The surface this nanobody covers is a stretch of β-strands with an adjoining loop, on a secretion system C-terminal sorting domain-containing protein from Ignavibacteria. Aliphatic and aromatic side chains make up one part of it, and serines, a threonine and lysines line a strand alongside.

Target sequence: MDGDLESVTSAEVSCGTNATNKRNPGIEQIEPLEYSLENNYPNPFNPSTSISYSIREMGLVTLKIFDVLGREVSVLVNEMKEPGKYSINFDASKLSSGVYIYYINAGNFTSSKKMILTK

Starting nanobody: QVQLQESGGGLVQAGGSLRLSCAASGTILSSNSMGWYRQAPGKERELVAGIFADGDTFYADSVKGRFTISRDNAKNTVYLQMNSLKPEDTAVYYCAVAPGDRPPIPGYYKYWGQGTQVTVSS

Folding the sequences together gives this model.
Amino acid sequence: MDGDLESVTSAEVSCGTNATNKRNPGIEQIEPLEYSLENNYPNPFNPSTSISYSIREMGLVTLKIFDVLGREVSVLVNEMKEPGKYSINFDASKLSSGVYIYYINAGNFTSSKKMILTK
Amino acid sequence: QVQLQESGGGLVQAGGSLRLSCAASGTILSSNSMGWYRQAPGKERELVAGIFADGDTFYADSVKGRFTISRDNAKNTVYLQMNSLKPEDTAVYYCAVAPGDRPPIPGYYKYWGQGTQVTVSS
């Protein structure tokens, strides 16, 4: 646990907020959350891959899979998400080898990437 | 206002090559996804190639290994290099833009060019 005087909310990245000279040791820095969509892993994959993303502000998130012809083949996420980092498994055991596209929409953030299914 | 203009089409004999260009005004192509499509008379428009905003690419099986999509950010232009052309490649070729990091697939394109005719004689 902690049990110090400012552990709670201010665990904002300003831990060690003394605006003093820079120092190497001591305090871990907490990076702010950013919106992101990461490259899937493994890639190429057979038949499963992990897709990771990050959400900065609470909101509706959709994560959809398309083939290259624009046909929607799966919806992995369609729900309100709190800020955080997420990972979800995609099982393509019933799909043919080929290029697929995953697309995240989280309010004003959008991103798309390809992944390669090799059976 | 975004405008796309294809060029580089024409008549070529089978086995030949052509390079299509898609020049843009009103947007920066390096920040967008793009695709090339083609439509032969009496047929539906079909995928040729796509390029994501980050530069990653994909191709229709019928053109893989013969066609190459590329982007020249300094000229704000996307290209389609077409080698080993066949009569079956005869069509009007269109470029299209999907804004931002949207995927270069049907349903996400917002702007289309006017098309350029490619005719491959036997």

Numbering runs sequentially along each chain, without an antibody numbering scheme. The structures and effects described here are all computed, and none has been confirmed by experiment.

At the outset, the binder's CDR3 lays P103, I105, P106 and Y108 across target F66, V68, L69, G70 and Y103, while its D101 hydrogen-bonds to target S112. From CDR2, F52 and F58 meet target I101, and D56 pairs with target K114. Each variant is built on and compared with the working design, the best one so far.

The first variant combines A53R and I105F, and the modelled interaction gets much weaker. Binder position 53, in CDR2, has no steady contact as either residue. F105 keeps the isoleucine's contacts with target F66, V68 and G70 and adds I101, but binder P106 comes off target L69. The ring may displace its neighbour, though the two substitutions cannot be separated here.

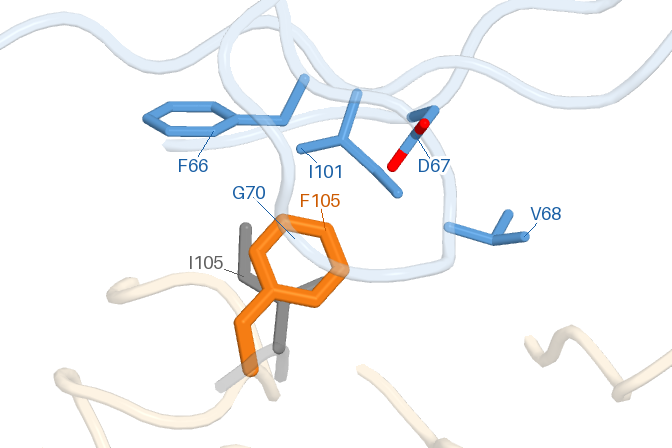
I105F near target F66, V68, G70 and I101, with the old side chain gray, the new one orange and target residues blue. Here and below, any dashes link polar atoms that lie close in one sampled model; a bond that most other predictions lack is treated as absent in the text.

F58Y with Y108E is predicted to be deleterious. Binder Y58 keeps target V68 but loses I101, and E108 only grazes target Y103, where the tyrosine lay against both Y103 and F66. The pose shifts and new polar bonds form to target K114 and T110, apparently too little to repay the lost nonpolar packing.

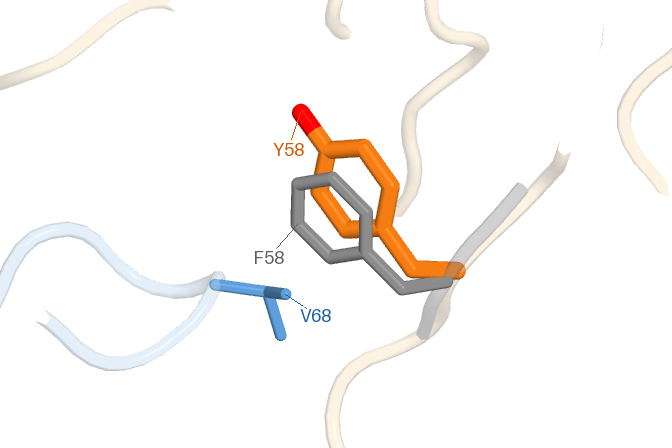
F58Y beside target V68, with the old binder laid onto the new pose.

Pairing F52L with I105F is predicted to be neutral. Binder L52 stays on target S112, K113 and K114 but gives up I101, which F105 now reaches along with L69. Binder D101 gains hydrogen bonds while D56 loses its salt bridge, so gains and losses may cancel. The starting sequence remains the working design.

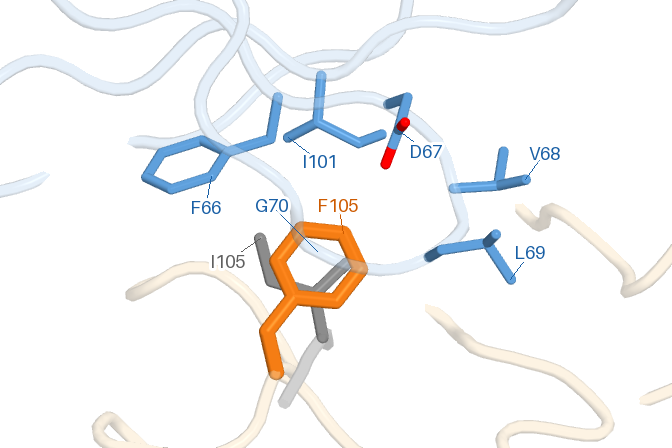
I105F among target F66, V68, L69, G70 and I101.

A53R together with Y108F is superior by the score, and both enter the working design. Binder R53 still has no steady partner. F108 sits on target F66 and Y103 as the tyrosine did, and target I101 trades contact with binder F58 for binder P103. Dropping a hydroxyl could suit this aromatic patch, but neither substitution can be credited alone.

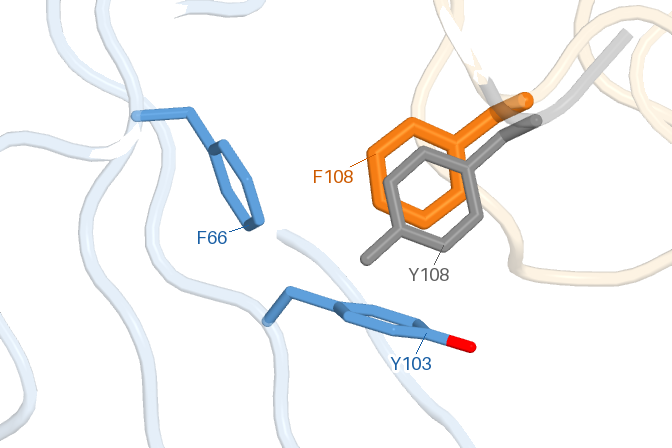
Y108F against target F66 and Y103.

With D101Y, the modelled interaction becomes far weaker. The binder's tyrosine touches target T110 and S111 as the aspartate did and still bonds to S112 through its backbone, so the contacts do not explain the drop. The pose does shift, which suggests that a large ring is awkward beside this strand.

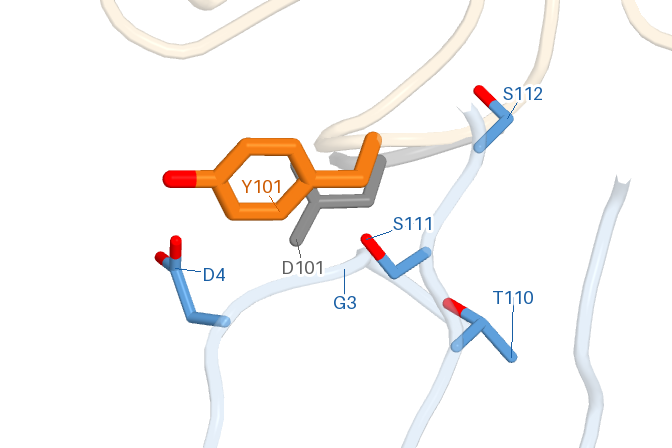
D101Y near target T110, S111 and S112.

I105R plus F108I is expected to reduce affinity sharply. The binder can no longer be placed with confidence, leaving no new contacts to read. Putting a charge where I105 met target F66 and V68 could be costly, as could removing the ring that lay on F66 and Y103.

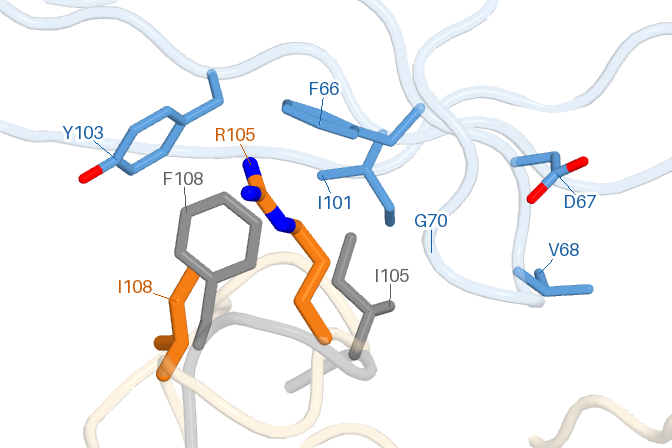
I105R and F108I, shown with target F66, V68, G70 and Y103.

F52L on its own is predicted to be beneficial and is carried forward. The binder's leucine keeps target I101, S112 and K113 and lets go of K114. Binder F58 regains target I101, and binder D101 adds hydrogen bonds to target S111 and S112. A smaller hydrophobe probably lets the surrounding residues settle closer.

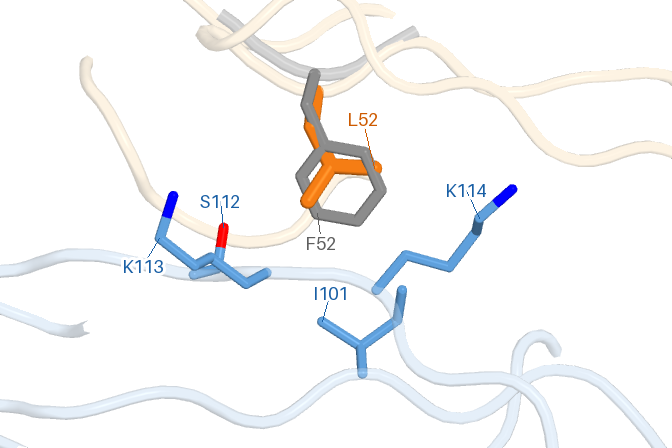
F52L next to target I101, S112, K113 and K114.

L52G is far inferior by the score, and the complex has no reliable predicted arrangement. Glycine removes the side chain that covered target I101, S112 and K113. It likely leaves a cavity and loosens the CDR2 backbone, so shrinking this position seems useful only up to a point.

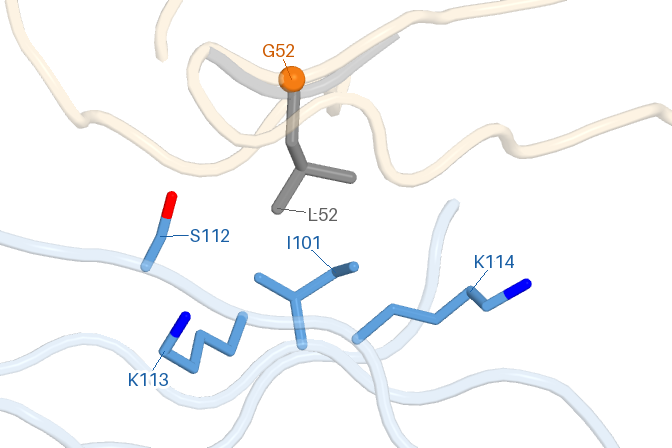
L52G laid onto the earlier design's pose, near target I101, S112 and K113.

The single substitution I105F is predicted to be harmful. The ring extends to target L69 and I101, but binder L47, a framework residue, loses V68, L52 loses I101 and F58 loses V99. One residue seems to gain contact by crowding out others. That may be why F52L brought no net gain when paired with it earlier.

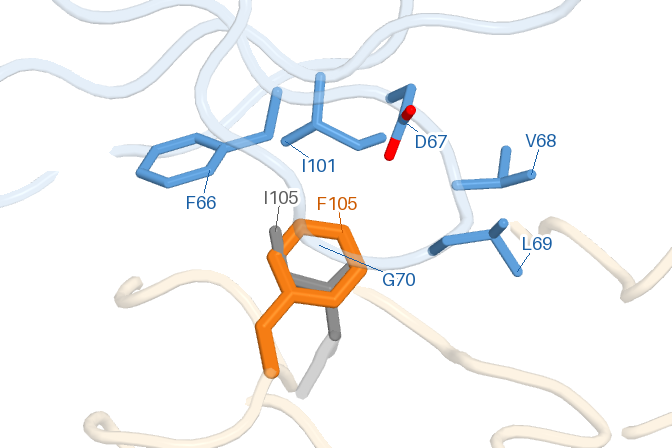
I105F beside target F66, V68, L69, G70 and I101.

When I105Y and P106L come together, the modelled interaction weakens greatly. Binder Y105 hydrogen-bonds to the backbone of target D67, yet L47, L52 and F58 lose the same contacts as with phenylalanine. Binder L106 has no steady partner, whereas the proline rested on target L69. Crowding and a less rigid CDR3 could both contribute.

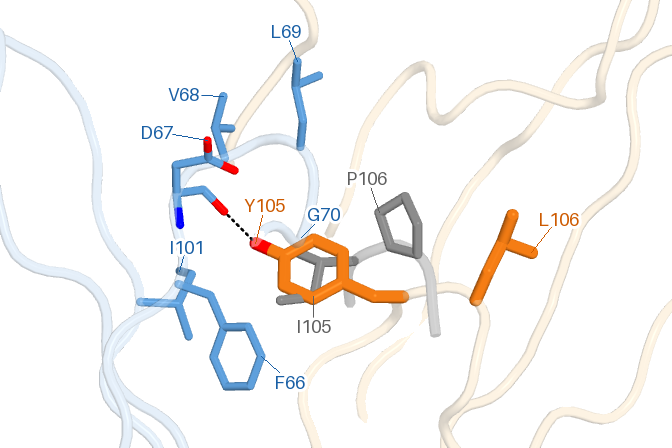
I105Y and P106L near target F66, D67, V68 and L69.

D56Y with I105E is expected to reduce affinity severely, and no dependable binding mode emerges. The binder loses the carboxylate that paired with target K114 and acquires one in place of the hydrophobe on F66 and V68, close to the target's own acidic D67. Either change could be responsible.

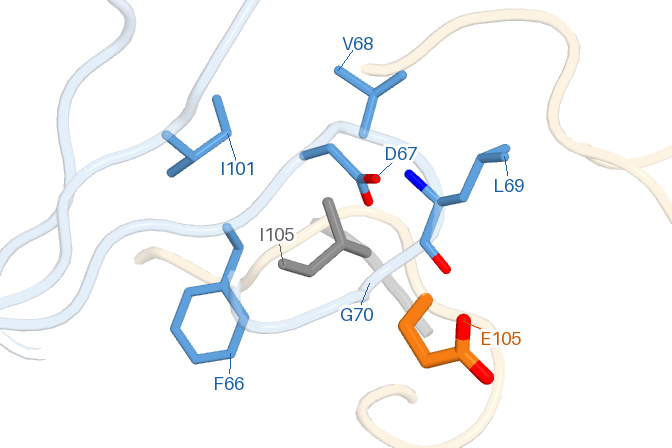
I105E laid onto the earlier design's pose, near target F66, D67 and V68.

D56I alone is predicted to be strongly deleterious, again leaving the binder's placement uncertain. Isoleucine cannot replace the salt bridge to target K114, and its branched side chain may also disturb the CDR2 turn. A small acidic residue appears better matched to this lysine-bearing edge.

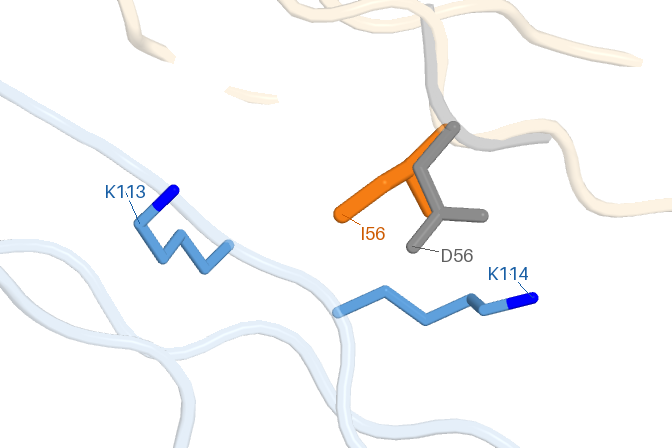
D56I laid onto the earlier design's pose, beside target K113 and K114.

R53L is inferior by the score, so the arginine stays. Neither binder residue touches the target steadily, and the contacts offer no explanation. A polar side chain may simply suit an exposed position better than leucine does.

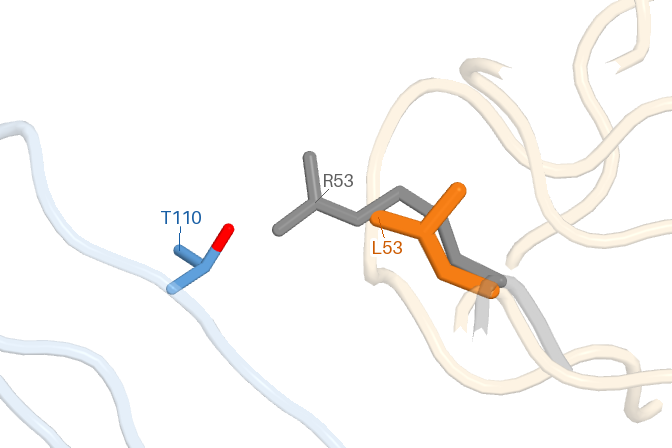
R53L near target T110.

Combining L52M and P106T makes the modelled interaction much weaker. Binder M52 meets the same target residues as leucine, while T106 only brushes target L69 and G70. Binder D54 loses a salt bridge to target K113, and binder D101 loses bonds to S111 and S112. The proline may help shape CDR3, although the methionine could share the blame.

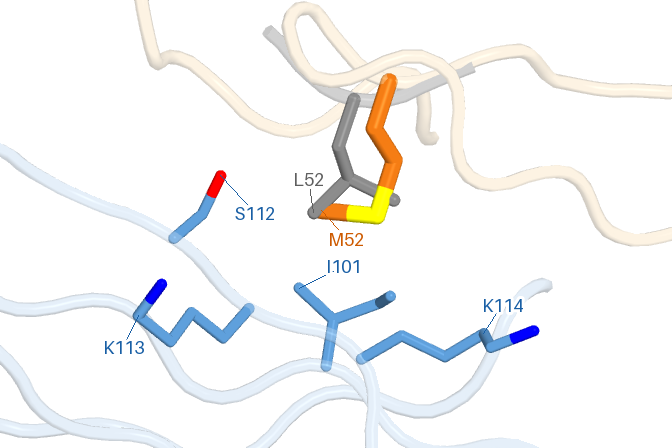
L52M beside target I101, S112, K113 and K114.

M34T with D101G is expected to enhance affinity, and the working design takes on both. Binder position 34, in CDR1, makes no steady target contact before or after. G101 gives up the aspartate's side-chain bonds to target S111 and S112, but its backbone bonds to S112 and now T110. Binder R53 also reaches the backbone of target T110. Glycine plausibly lets the loop lie closer to the strand, though an indirect effect of T34 cannot be excluded.

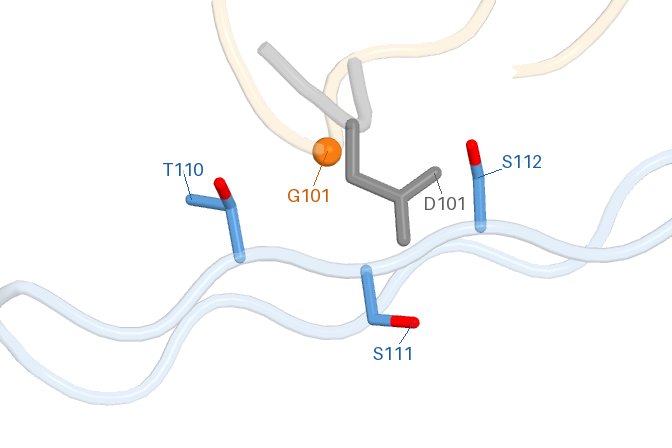
D101G alongside target T110, S111 and S112.

G101V is predicted to be very harmful, and the binder has no trustworthy position on the target. Valine's branched side chain may obstruct the backbone bonds to target T110 and S112, or disfavor the conformation that makes them. That would fit the poor result with tyrosine here.

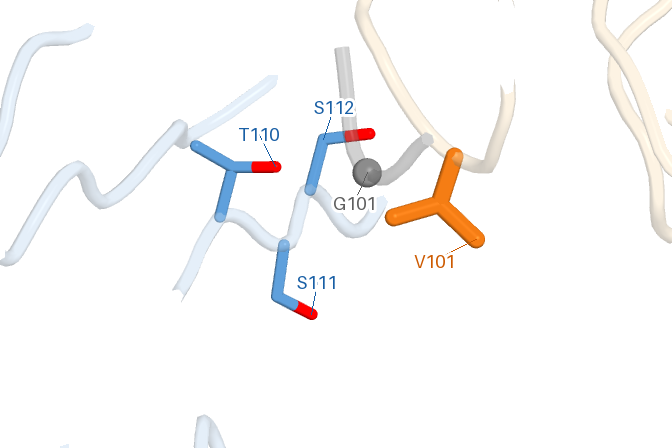
G101V near target T110, S111 and S112.

The best design overall carries M34T, F52L, A53R, D101G and Y108F. It is far superior to the start by the score, and its interface is predicted with confidence.

Final nanobody: QVQLQESGGGLVQAGGSLRLSCAASGTILSSNSTGWYRQAPGKERELVAGILRDGDTFYADSVKGRFTISRDNAKNTVYLQMNSLKPEDTAVYYCAVAPGGRPPIPGFYKYWGQGTQVTVSS

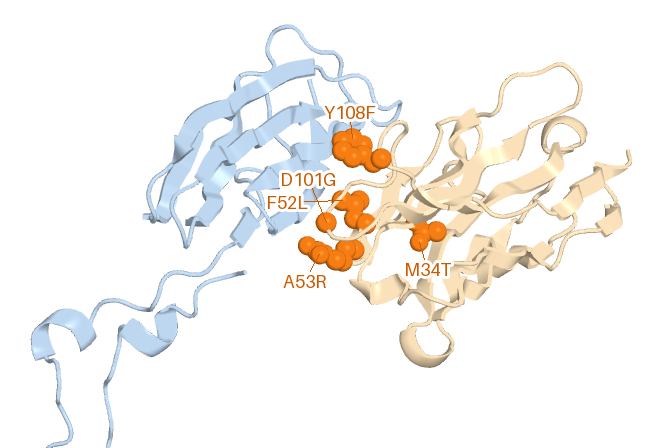
The whole final complex, with the target pale blue, the binder pale orange and side chains that differ from the start as orange spheres.

For this target, the predictions favor closely fitted hydrophobes over the patch formed by F66, V68, L69, V99, I101 and Y103. On the binder, that means a medium aliphatic leucine at 52, isoleucine at 105 and phenylalanines at 58 and 108, supported by L47, P103 and P106. Along the target strand from T110 to K114, they favor backbone hydrogen bonds from binder T57 and a compact residue at 101, glycine in the best design. They also favor keeping binder R53 near target T110 and the aspartates at 54 and 56 beside target K113 and K114.

The changes to avoid, on the same computed evidence, are an aromatic ring at binder 105, a bulky or branched residue at 101, glycine at 52 and aliphatic replacements like those tried at 53 and 56. Charges at 105 or 108 and the loss of P106 also look unfavorable, though they appear only in paired substitutions.